A tryptophan set among leucines, alanines and positively charged residues marks the site studied here, a largely helical patch on the type-4 uracil-DNA glycosylase from Burkholderiales. The binder is a 90-residue minibinder. All structures and binding effects described here were computed; none was measured in a laboratory.

Target sequence: MPLDEAALETLGLGTLWVRRGASIDQRPTQDEARQSDPLGALPAAAIERAPEPVPVPVPSEPSPIDEPAWDDLAYEPPAIPVRRAEAAASSEGRDVGDVAALDWDALEARVSACERCRLCEKRTNTVFGVGDRAGDWMLIGEGPGENEDKQGEPFVGQAGKLLDSMLRALSLARGENVYIANVVKCRPPGNRNPEPDEVARCEPYLQRQVALVKPKLIVALGRVAAQSLLKTDASISSLRGRVHRYEDVPVIVTYHPAYLLRSLPDKAKAWVDLCLAFDTYRQALAEEQAPQ

Starting binder sequence: QKYLFNPKFLKDIIKELEKELEEARKKGASQKKIRKIQQYIFWLLIILVALEAAGIDEPVEYELDLDEEDPDDKEFMKKLEEGNKELLAQ

In silico complex, binder last:
Amino acid sequence: MPLDEAALETLGLGTLWVRRGASIDQRPTQDEARQSDPLGALPAAAIERAPEPVPVPVPSEPSPIDEPAWDDLAYEPPAIPVRRAEAAASSEGRDVGDVAALDWDALEARVSACERCRLCEKRTNTVFGVGDRAGDWMLIGEGPGENEDKQGEPFVGQAGKLLDSMLRALSLARGENVYIANVVKCRPPGNRNPEPDEVARCEPYLQRQVALVKPKLIVALGRVAAQSLLKTDASISSLRGRVHRYEDVPVIVTYHPAYLLRSLPDKAKAWVDLCLAFDTYRQALAEEQAPQ
Amino acid sequence: QKYLFNPKFLKDIIKELEKELEEARKKGASQKKIRKIQQYIFWLLIILVALEAAGIDEPVEYELDLDEEDPDDKEFMKKLEEGNKELLAQ
């Protein structure tokens, strides 16, 4: 006999299969508040969505399920050297002092040594980014979590495992036409959301990464990434379903993988967003080709 | 429609669907068909990650939003039903 209804609700599975109210959109659309919290935006998206409270138990850290050695990354990124200890040397005489002019090596060294905001005080490592530096797809998340801070790479925990699964469904992989970065490069203490001034101080690095990658589209993962890139306080629900622009690059907004792990009903919305991203990508490729 | 899933069943059917996706691309299948297969893989991968995170190996019931009138969904339902028969036979 399968698990009872109470056990399913604890795992977040019962939400998808036993809905009590009307569901115009299967789930209450308060998911943005959850990702953007600290606003007291409860994950319930502060609502009495019956199911929402406990989508999936989050292992505190790390669990045997979360720690398959190298399989957890799904893909080893090519081409970006990790240089935590050498950052100061490379900043020495290479740069005219403007982030917008740095090449990849100088940019990575600058980020590794950065102390421009208070996030540097509690980090273990900066998290620069990984993947195909000439990729057509650029995925932008919020910032490092505990595993990312320890390892110096983005998306290496359970949310990263889900991100790799999402890419796999699209026949993509990190480092294969995909570059991955975060809005802030340092872990906020206690995994709090980064403050607006922290984002602003870190933003020049992301801007330069976009300019160096020259992607054909950006996928913004979650509220903080979307609001930072688009300079808005609008909700995820109002930003989804549209093609936005950042530095003339199309931007598609969707949910952060960490949120999707806790709210499986929103996987259908995330799928719609990824389909829009793919259509946007095809249009960008077609426009690049000369007219016949 | 409610179906039983455990990690082993999910891994097996995902592999089968990925093989079908590759064959569909080689044959120049419609974009609608390609997206349906990708959608199934996407849904099942999310469920798999959630079950593994929770450490659950026993079958769990999960409802998928499938349309009995869609021929692609109907074919997928048959795969799920056949796999469930094997799960229940344990």
């Amino acid at each position: 006999m399968p698990l009872d209804e109470a056990a399913l609700e604890t795992l977040g599975l019962g939400t998808l299969w036993v809905r009590r109210g009307a569901s115009i959109d299967q789930r209450p659309t308060q998911d943005e508040a959850r990702q953007s919290d600290p606003l007291g935006a409860l994950p319930a998206a502060a609502i009495e969505r019956a199911p929402e409270p406990v989508p999936v138990p989050v292992p505190s850290e790390p669990s045997p399920i979360d720690e398959p050695a190298w399989d957890d990354l799904a893909y080893e990124p090519p081409a970006i050297p990790v240089r935590r200890a050498e950052a100061a040397a490379s900043s020495e005489g290479r740069d005219v002092g403007d982030v917008a002019a740095l090449d990849w090596d100088a940019l990575e060294a600058r980020v590794s040594a950065c102390e421009r905001c208070r996030l540097c005080e509690k980090r273990t490592n900066t998290v620069f980014g990984v993947g195909d530096r000439a990729g057509d797809w650029m995925l932008i998340g919020e910032g490092p979590g505990e595993n990312e801070d320890k390892q110096g790479e983005p998306f290496v925990g359970q949310a990263g495992k889900l991100l790799d699964s999402m890419l796999r469904a699209l026949s993509l992989a990190r480092g294969e036409n995909v570059y991955i970065a975060n809005v802030v490069k340092c872990r906020p203490p206690g995994n709090r959301n980064p403050e607006p001034d922290e984002v602003a101080r870190c933003e020049p690095y992301l801007q330069r990464q976009v300019a160096l990658v020259k992607p054909k589209l950006i996928v913004a993962l979650g509220r903080v990434a979307a609001q930072s890139l688009l300079k808005t306080d609008a909700s995820i629900s109002s930003l989804r379903g549209r093609v936005h622009r950042y530095e003339d690059v199309p931007v598609i907004v969707t949910y952060h993988p960490a949120y999707l792990l806790r709210s499986l009903p929103d996987k259908a919305k995330a799928w719609v967003d990824l389909c829009l991203a793919f259509d946007t990508y095809r249009q960008a490729l077609a426009e690049e080709q000369a007219p016949q | 429609q409610k179906y039983l899933f455990n990690p082993k069943f999910l891994k097996d059917i995902i592999k089968e669907l990925e093989k079908e996706l590759e064959e569909a691309r080689k044959k120049g299948a419609s974009q609608k068909k390609i997206r349906k297969i990708q959608q199934y893989i996407f849904w099942l991968l999310i469920i798999l990650v959630a079950l593994e995170a929770a450490g659950i190996d026993e079958p769990v019931e999960y409802e998928l939003d499938l349309d009995e009138e869609d021929p692609d969904d109907k074919e997928f339902m048959k795969k799920l039903e056949e796999g469930n028969k094997e799960l229940l036979a344990q």

The tryptophan is the target's W271. In the starting model, the binder's second helix supplied most of the contacts. Its F42 lay against the target's M166, A169, K267, A270, W271 and L274, while Q38 and Q39 also touched W271. Charged pairs surrounded this center: the binder's E18 with the target's R168, R35 with D279, and E52 with K161. R35 also sat close to the target's R282, a like charge. On a nearby strand, the binder's Y62 touched L13 and K267 and hydrogen-bonded to K267.

The first mutant carried W to I at position 43, on the binder's second helix. The change was computed to be unfavorable relative to the starting design. W43 had rested against the target's K267, whereas I43 made no lasting contact with the target. The binder's pose moved, and Y62 lost both its hydrogen bond to K267 and its packing there. A likely reason is that isoleucine, smaller and not aromatic, could not replace the broad face that tryptophan offered to the lysine. The starting design remained the running best.

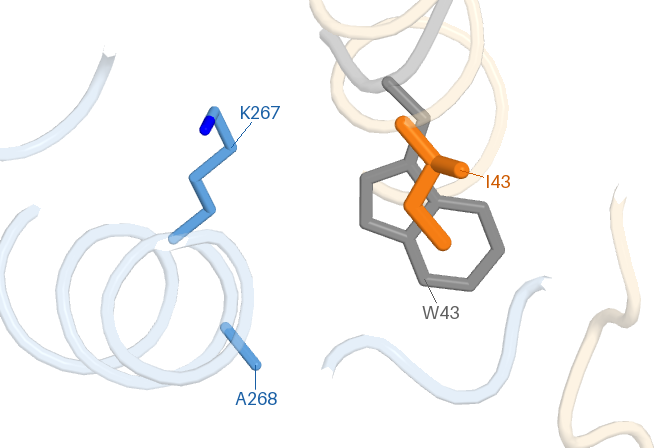
W43I in close-up, with the old side chain in gray, the new one in orange and the target's K267 and A268 in blue. Dashes in these pictures mark polar contacts in a single prediction; the text follows the consensus of the predictions, so the two can differ.

The next change was F to T at position 42, in the middle of the same helix. It was expected to hurt binding badly. F42 had touched six target residues, W271 among them, but the mutant gave no reliable predicted placement, so its own contacts cannot be read. Threonine is smaller, more polar and not aromatic, which probably left the greasy part of the site poorly filled. The starting design was kept.

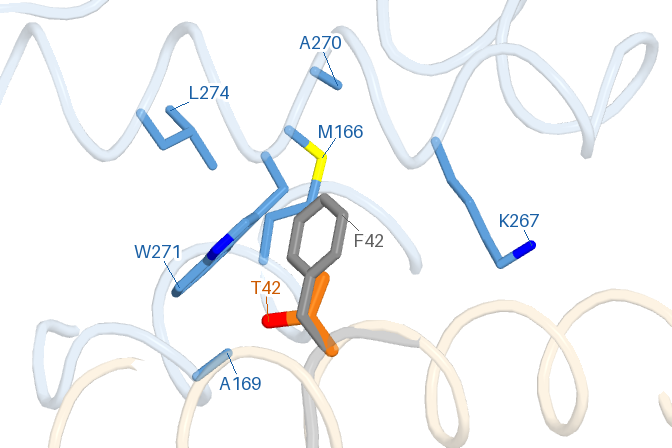
F42T laid onto the earlier design's pose, with the target's M166, A169, K267, A270, W271 and L274.

At position 62, on the binder's strand, Y was changed to R. The mutant was computed to be unfavorable. Y62 had packed against the target's L13 and K267 and hydrogen-bonded to K267; R62 touched L264 instead. The pose moved, and the binder's V49 gained a contact with K161, which did not make up for the loss. Placing a positive arginine in a region that already holds K267 probably cost more than its new contact returned. The starting design stayed the running best.

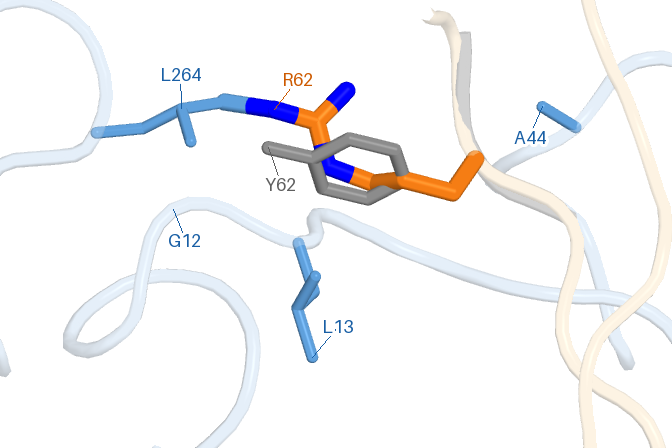
Y62R in the new pose with the old binder laid onto it, alongside the target's G12, L13, A44 and L264.

Position 42 was then tested with a larger aromatic ring, F to W. This, too, was expected to hurt. W42 still lay against the target's M166, A169, K267 and W271, but it lost A270 and L274. The pose moved, and Y62 again lost its packing and hydrogen bond to K267. The shift also relieved the closeness between the binder's R35 and the target's R282, without rescuing the design. Tryptophan is bulkier than phenylalanine, so the space around F42 may simply have been too small for it. The change was not kept.

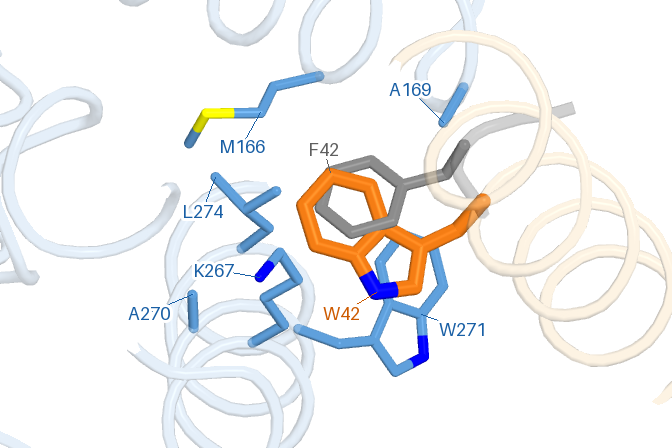
F42W in close-up, with the target's M166, A169, K267, A270, W271 and L274.

Two changes on the second helix came together in the following mutant, R to M at position 35 and I to D at position 46. The pair was computed to be strongly unfavorable, and no trustworthy pose emerged. R35 had formed a salt bridge with the target's D279 and touched C275, while I46 had rested against L162, L264 and K267. Methionine cannot form a salt bridge, and aspartate puts a negative charge beside two leucines; either could have contributed, but the mutant does not separate them. The starting design carried on.

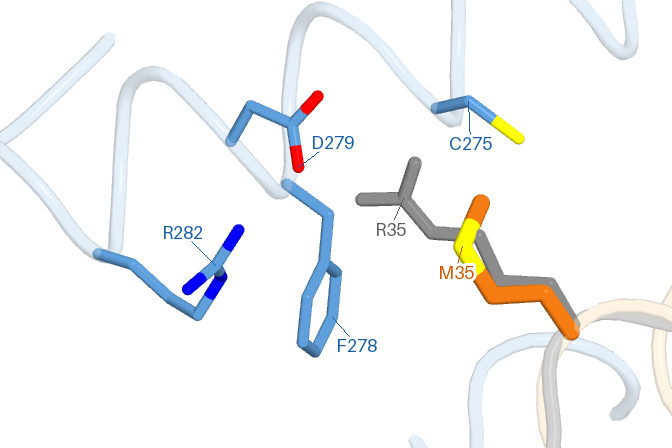
R35M laid onto the earlier design's pose, with the target's C275, F278, D279 and R282.

At position 45, also on the second helix, L was replaced by M. The change was computed to be favorable. L45 had lain against the target's S165 and R168, and M45 touched the same two residues, so the contact list does not explain the gain. Methionine's longer, more flexible side chain may have fitted them better. With M45 in place, this mutant became the running best.

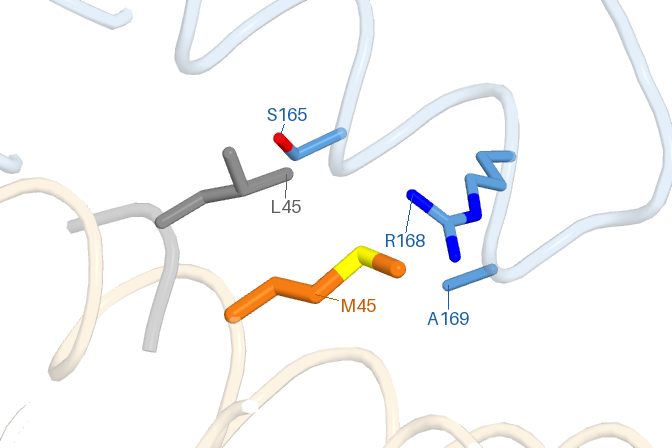
L45M in close-up, with the target's S165, R168 and A169.

With M45 retained, Q was changed to F at position 38. A strongly unfavorable effect was computed. Q38 had rested against the target's W271, and the mutant had no dependable pose to show what F38 would touch. An aromatic ring might have been thought a good partner for tryptophan, so the old contact alone does not account for the result; the loss of glutamine's polar group is one possible cause. The M45 design remained the running best.

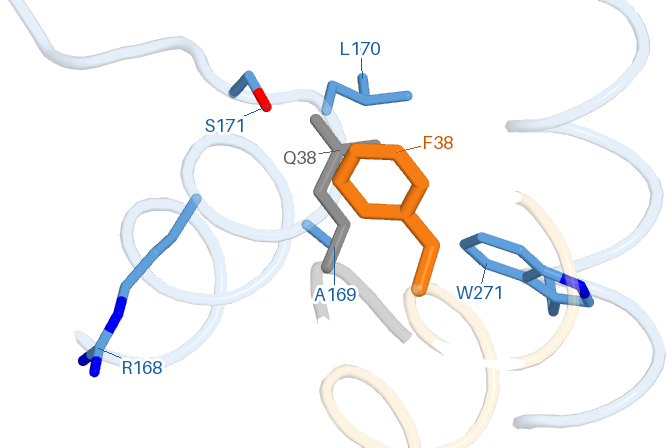
Q38F in close-up, with the target's R168, A169, L170, S171 and W271.

The next mutant joined F to Y at position 42 with E to W at position 52, near the far end of the helix. Together they were expected to hurt severely, and the placement was again unreliable. F42 had packed against the target's M166, K267, A270, W271 and L274, and E52 had formed a salt bridge with K161. Tryptophan carries no charge to answer that lysine, and tyrosine adds a polar hydroxyl to a mostly greasy contact, but the shares of the two changes cannot be told apart here. Neither was kept.

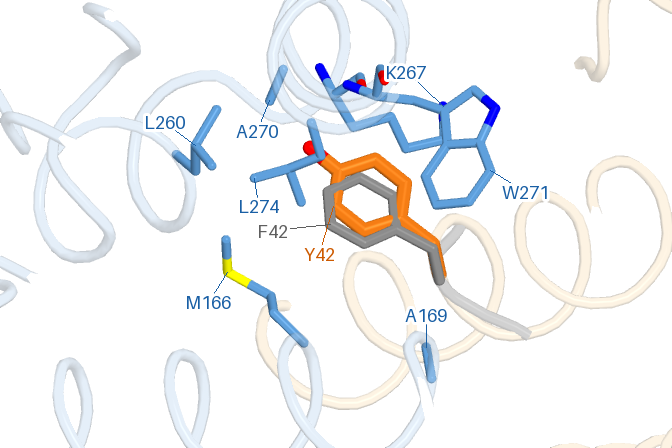
F42Y, from the F42Y and E52W mutant, laid onto the earlier design's pose with the target's M166, A169, L260, K267, A270, W271 and L274.

Far along the chain, on the binder's third helix, L was changed to I at position 88. The effect was computed to be essentially neutral. Neither side chain made a lasting contact with the target, and the two are similar in size and greasiness, which fits the lack of response. The M45 design continued unchanged.

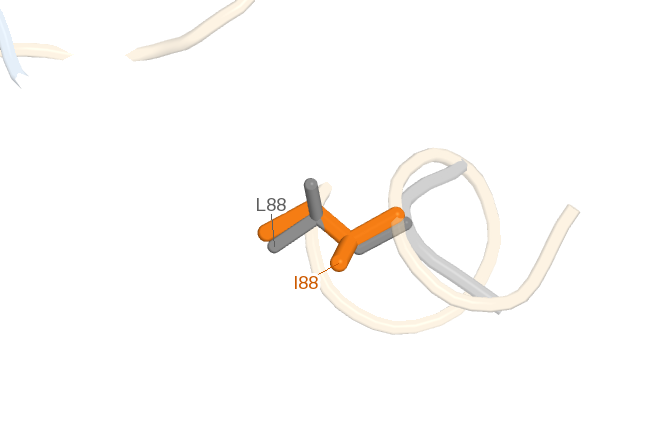
L88I in the new pose with the old binder laid onto it; no target residue lies close enough to be drawn.

Two lysines entered the second helix together, I to K at position 41 and A to K at position 53. The double mutant was expected to hurt. K41 kept I41's contact with the target's A169, and K53 kept A53's contact with W70 while adding Q158. The binder's I47 also gained K267. More contacts therefore accompanied a worse prediction. Extra positive charge near a site containing K161, R168 and K267 is a plausible reason, though the pair cannot show which lysine mattered more. Both were dropped.

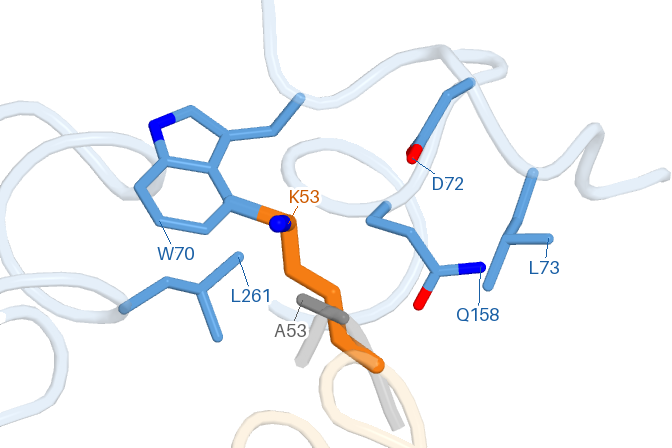
A53K, from the I41K and A53K mutant, with the target's W70, D72, L73, Q158 and L261.

The following mutant combined L to M at position 4, on the binder's first strand, with F to P at position 42. It was computed to be strongly unfavorable, and the pose could not be trusted. L4 had made no lasting target contact, whereas F42 held its cluster around W271. Proline tends to disrupt helices, so P42 is the likelier source of the damage, although the two changes were not tested separately. The running best was unchanged.

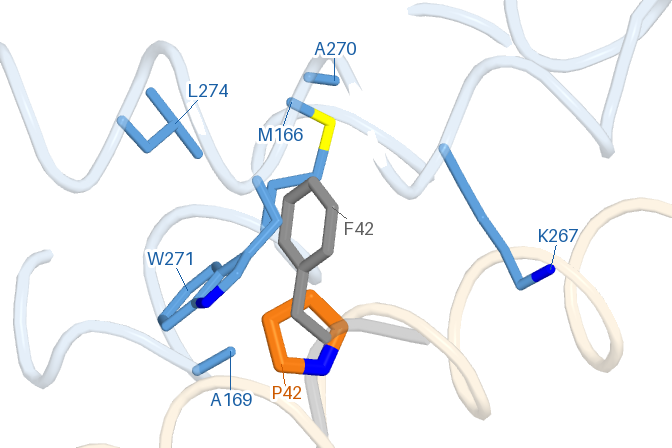
F42P, from the L4M and F42P mutant, laid onto the earlier design's pose with the target's M166, A169, K267, A270, W271 and L274.

F to Y at position 42 was then tried by itself. Even alone, it was expected to hurt severely. Y42 kept contact with the target's M166, K267, W271 and L274 and gained a hydrogen bond to the backbone of K267, but it lost A270. As the pose moved, W43 lost its contact with K267, A50 lost L264, and Y62 lost its hydrogen bond to K267. The added hydroxyl probably suited this mostly greasy pocket poorly, and one new hydrogen bond did not compensate. F42 was kept.

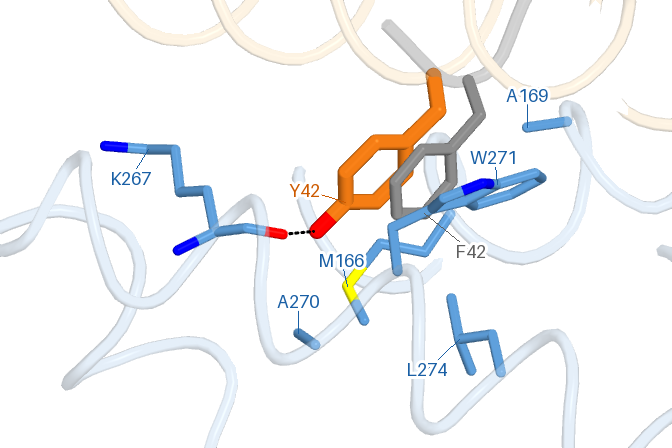
F42Y in close-up, with the target's M166, A169, K267, A270, W271 and L274.

At position 46, I was changed to T. The mutant was computed to be favorable. I46 had touched the target's L162, L264 and K267; T46 kept L162 and K267 but gave up L264. The pose moved, and the binder's Q38 gained a hydrogen bond to the backbone of A169. Threonine is small and uncharged, so it may have allowed a better overall fit despite the lost contact. T46 joined M45 in the running best.

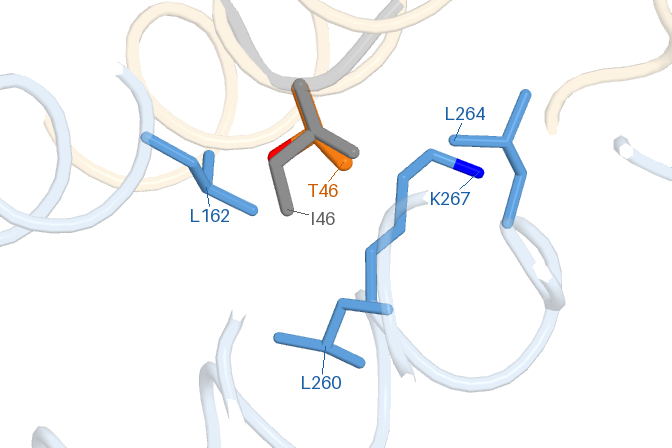
I46T in close-up, with the target's L162, L260, L264 and K267.

The next mutant paired Y to V at position 62, on the strand, with D to E at position 65, in a loop. Together they were computed to be favorable. Y62 had lain against the target's L13, L264 and K267 and hydrogen-bonded to K267, while V62 kept only a marginal contact with K267. E65 grazed A268, where D65 had made no lasting contact. The pose moved: A50 gained L261, the backbone of E63 gained a hydrogen bond to K267, and M45 lost R168. These new contacts may have outweighed the loss of tyrosine's, but the gain belongs to the pair. Both changes were carried into the running best.

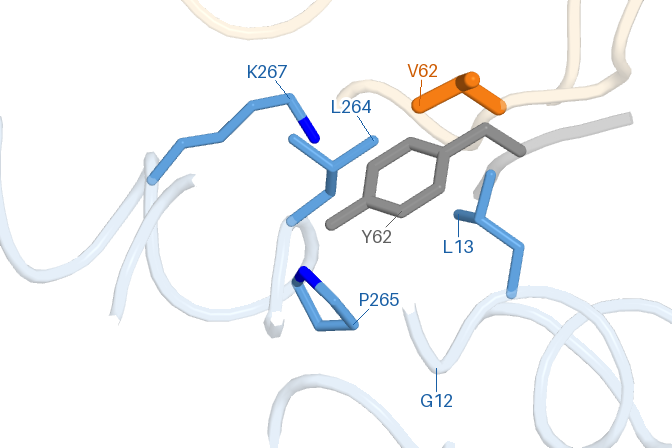
Y62V, from the Y62V and D65E mutant, with the target's G12, L13, L264, P265 and K267.

The best design overall therefore carried L45M, I46T, Y62V and D65E, and was predicted to be far better than the starting design.

Final binder sequence: QKYLFNPKFLKDIIKELEKELEEARKKGASQKKIRKIQQYIFWLMTILVALEAAGIDEPVEVELELDEEDPDDKEFMKKLEEGNKELLAQ

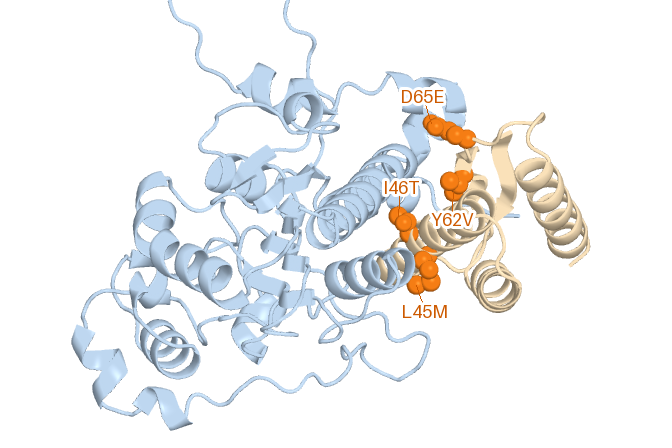
The whole final complex, with the target in pale blue, the binder in pale orange and the side chains that differ from the start as orange spheres.

The predictions favor a binder that places one helix across W271 and its neighbors, with phenylalanine at position 42. Threonine, tryptophan and tyrosine were each unfavorable there on their own, and proline failed alongside another change, so the site appears to want an aromatic, greasy side chain of exactly that size. Position 43 favored tryptophan over isoleucine; in the final model it touched K267 and A268 and hydrogen-bonded to the backbone of K267. Position 38 favored glutamine, which met both W271 and the backbone of A169, over phenylalanine.

Around this center, methionine suited position 45 and threonine suited position 46. Aspartate at 46 was tested only together with the loss of R35, so its own cost remains uncertain. Valine at 62 was favorable alongside glutamate at 65, whereas arginine at 62 was not.

The final model kept the binder's E18, R35 and E52 paired with the target's R168, D279 and K161. Opposite charges suit these places, although no change tested any of the three alone. Added positive charge near the target's lysines and arginines is best avoided, as are polar or helix-breaking replacements for F42. Contact counts also deserve caution: some mutants gained contacts and were still predicted to bind less well.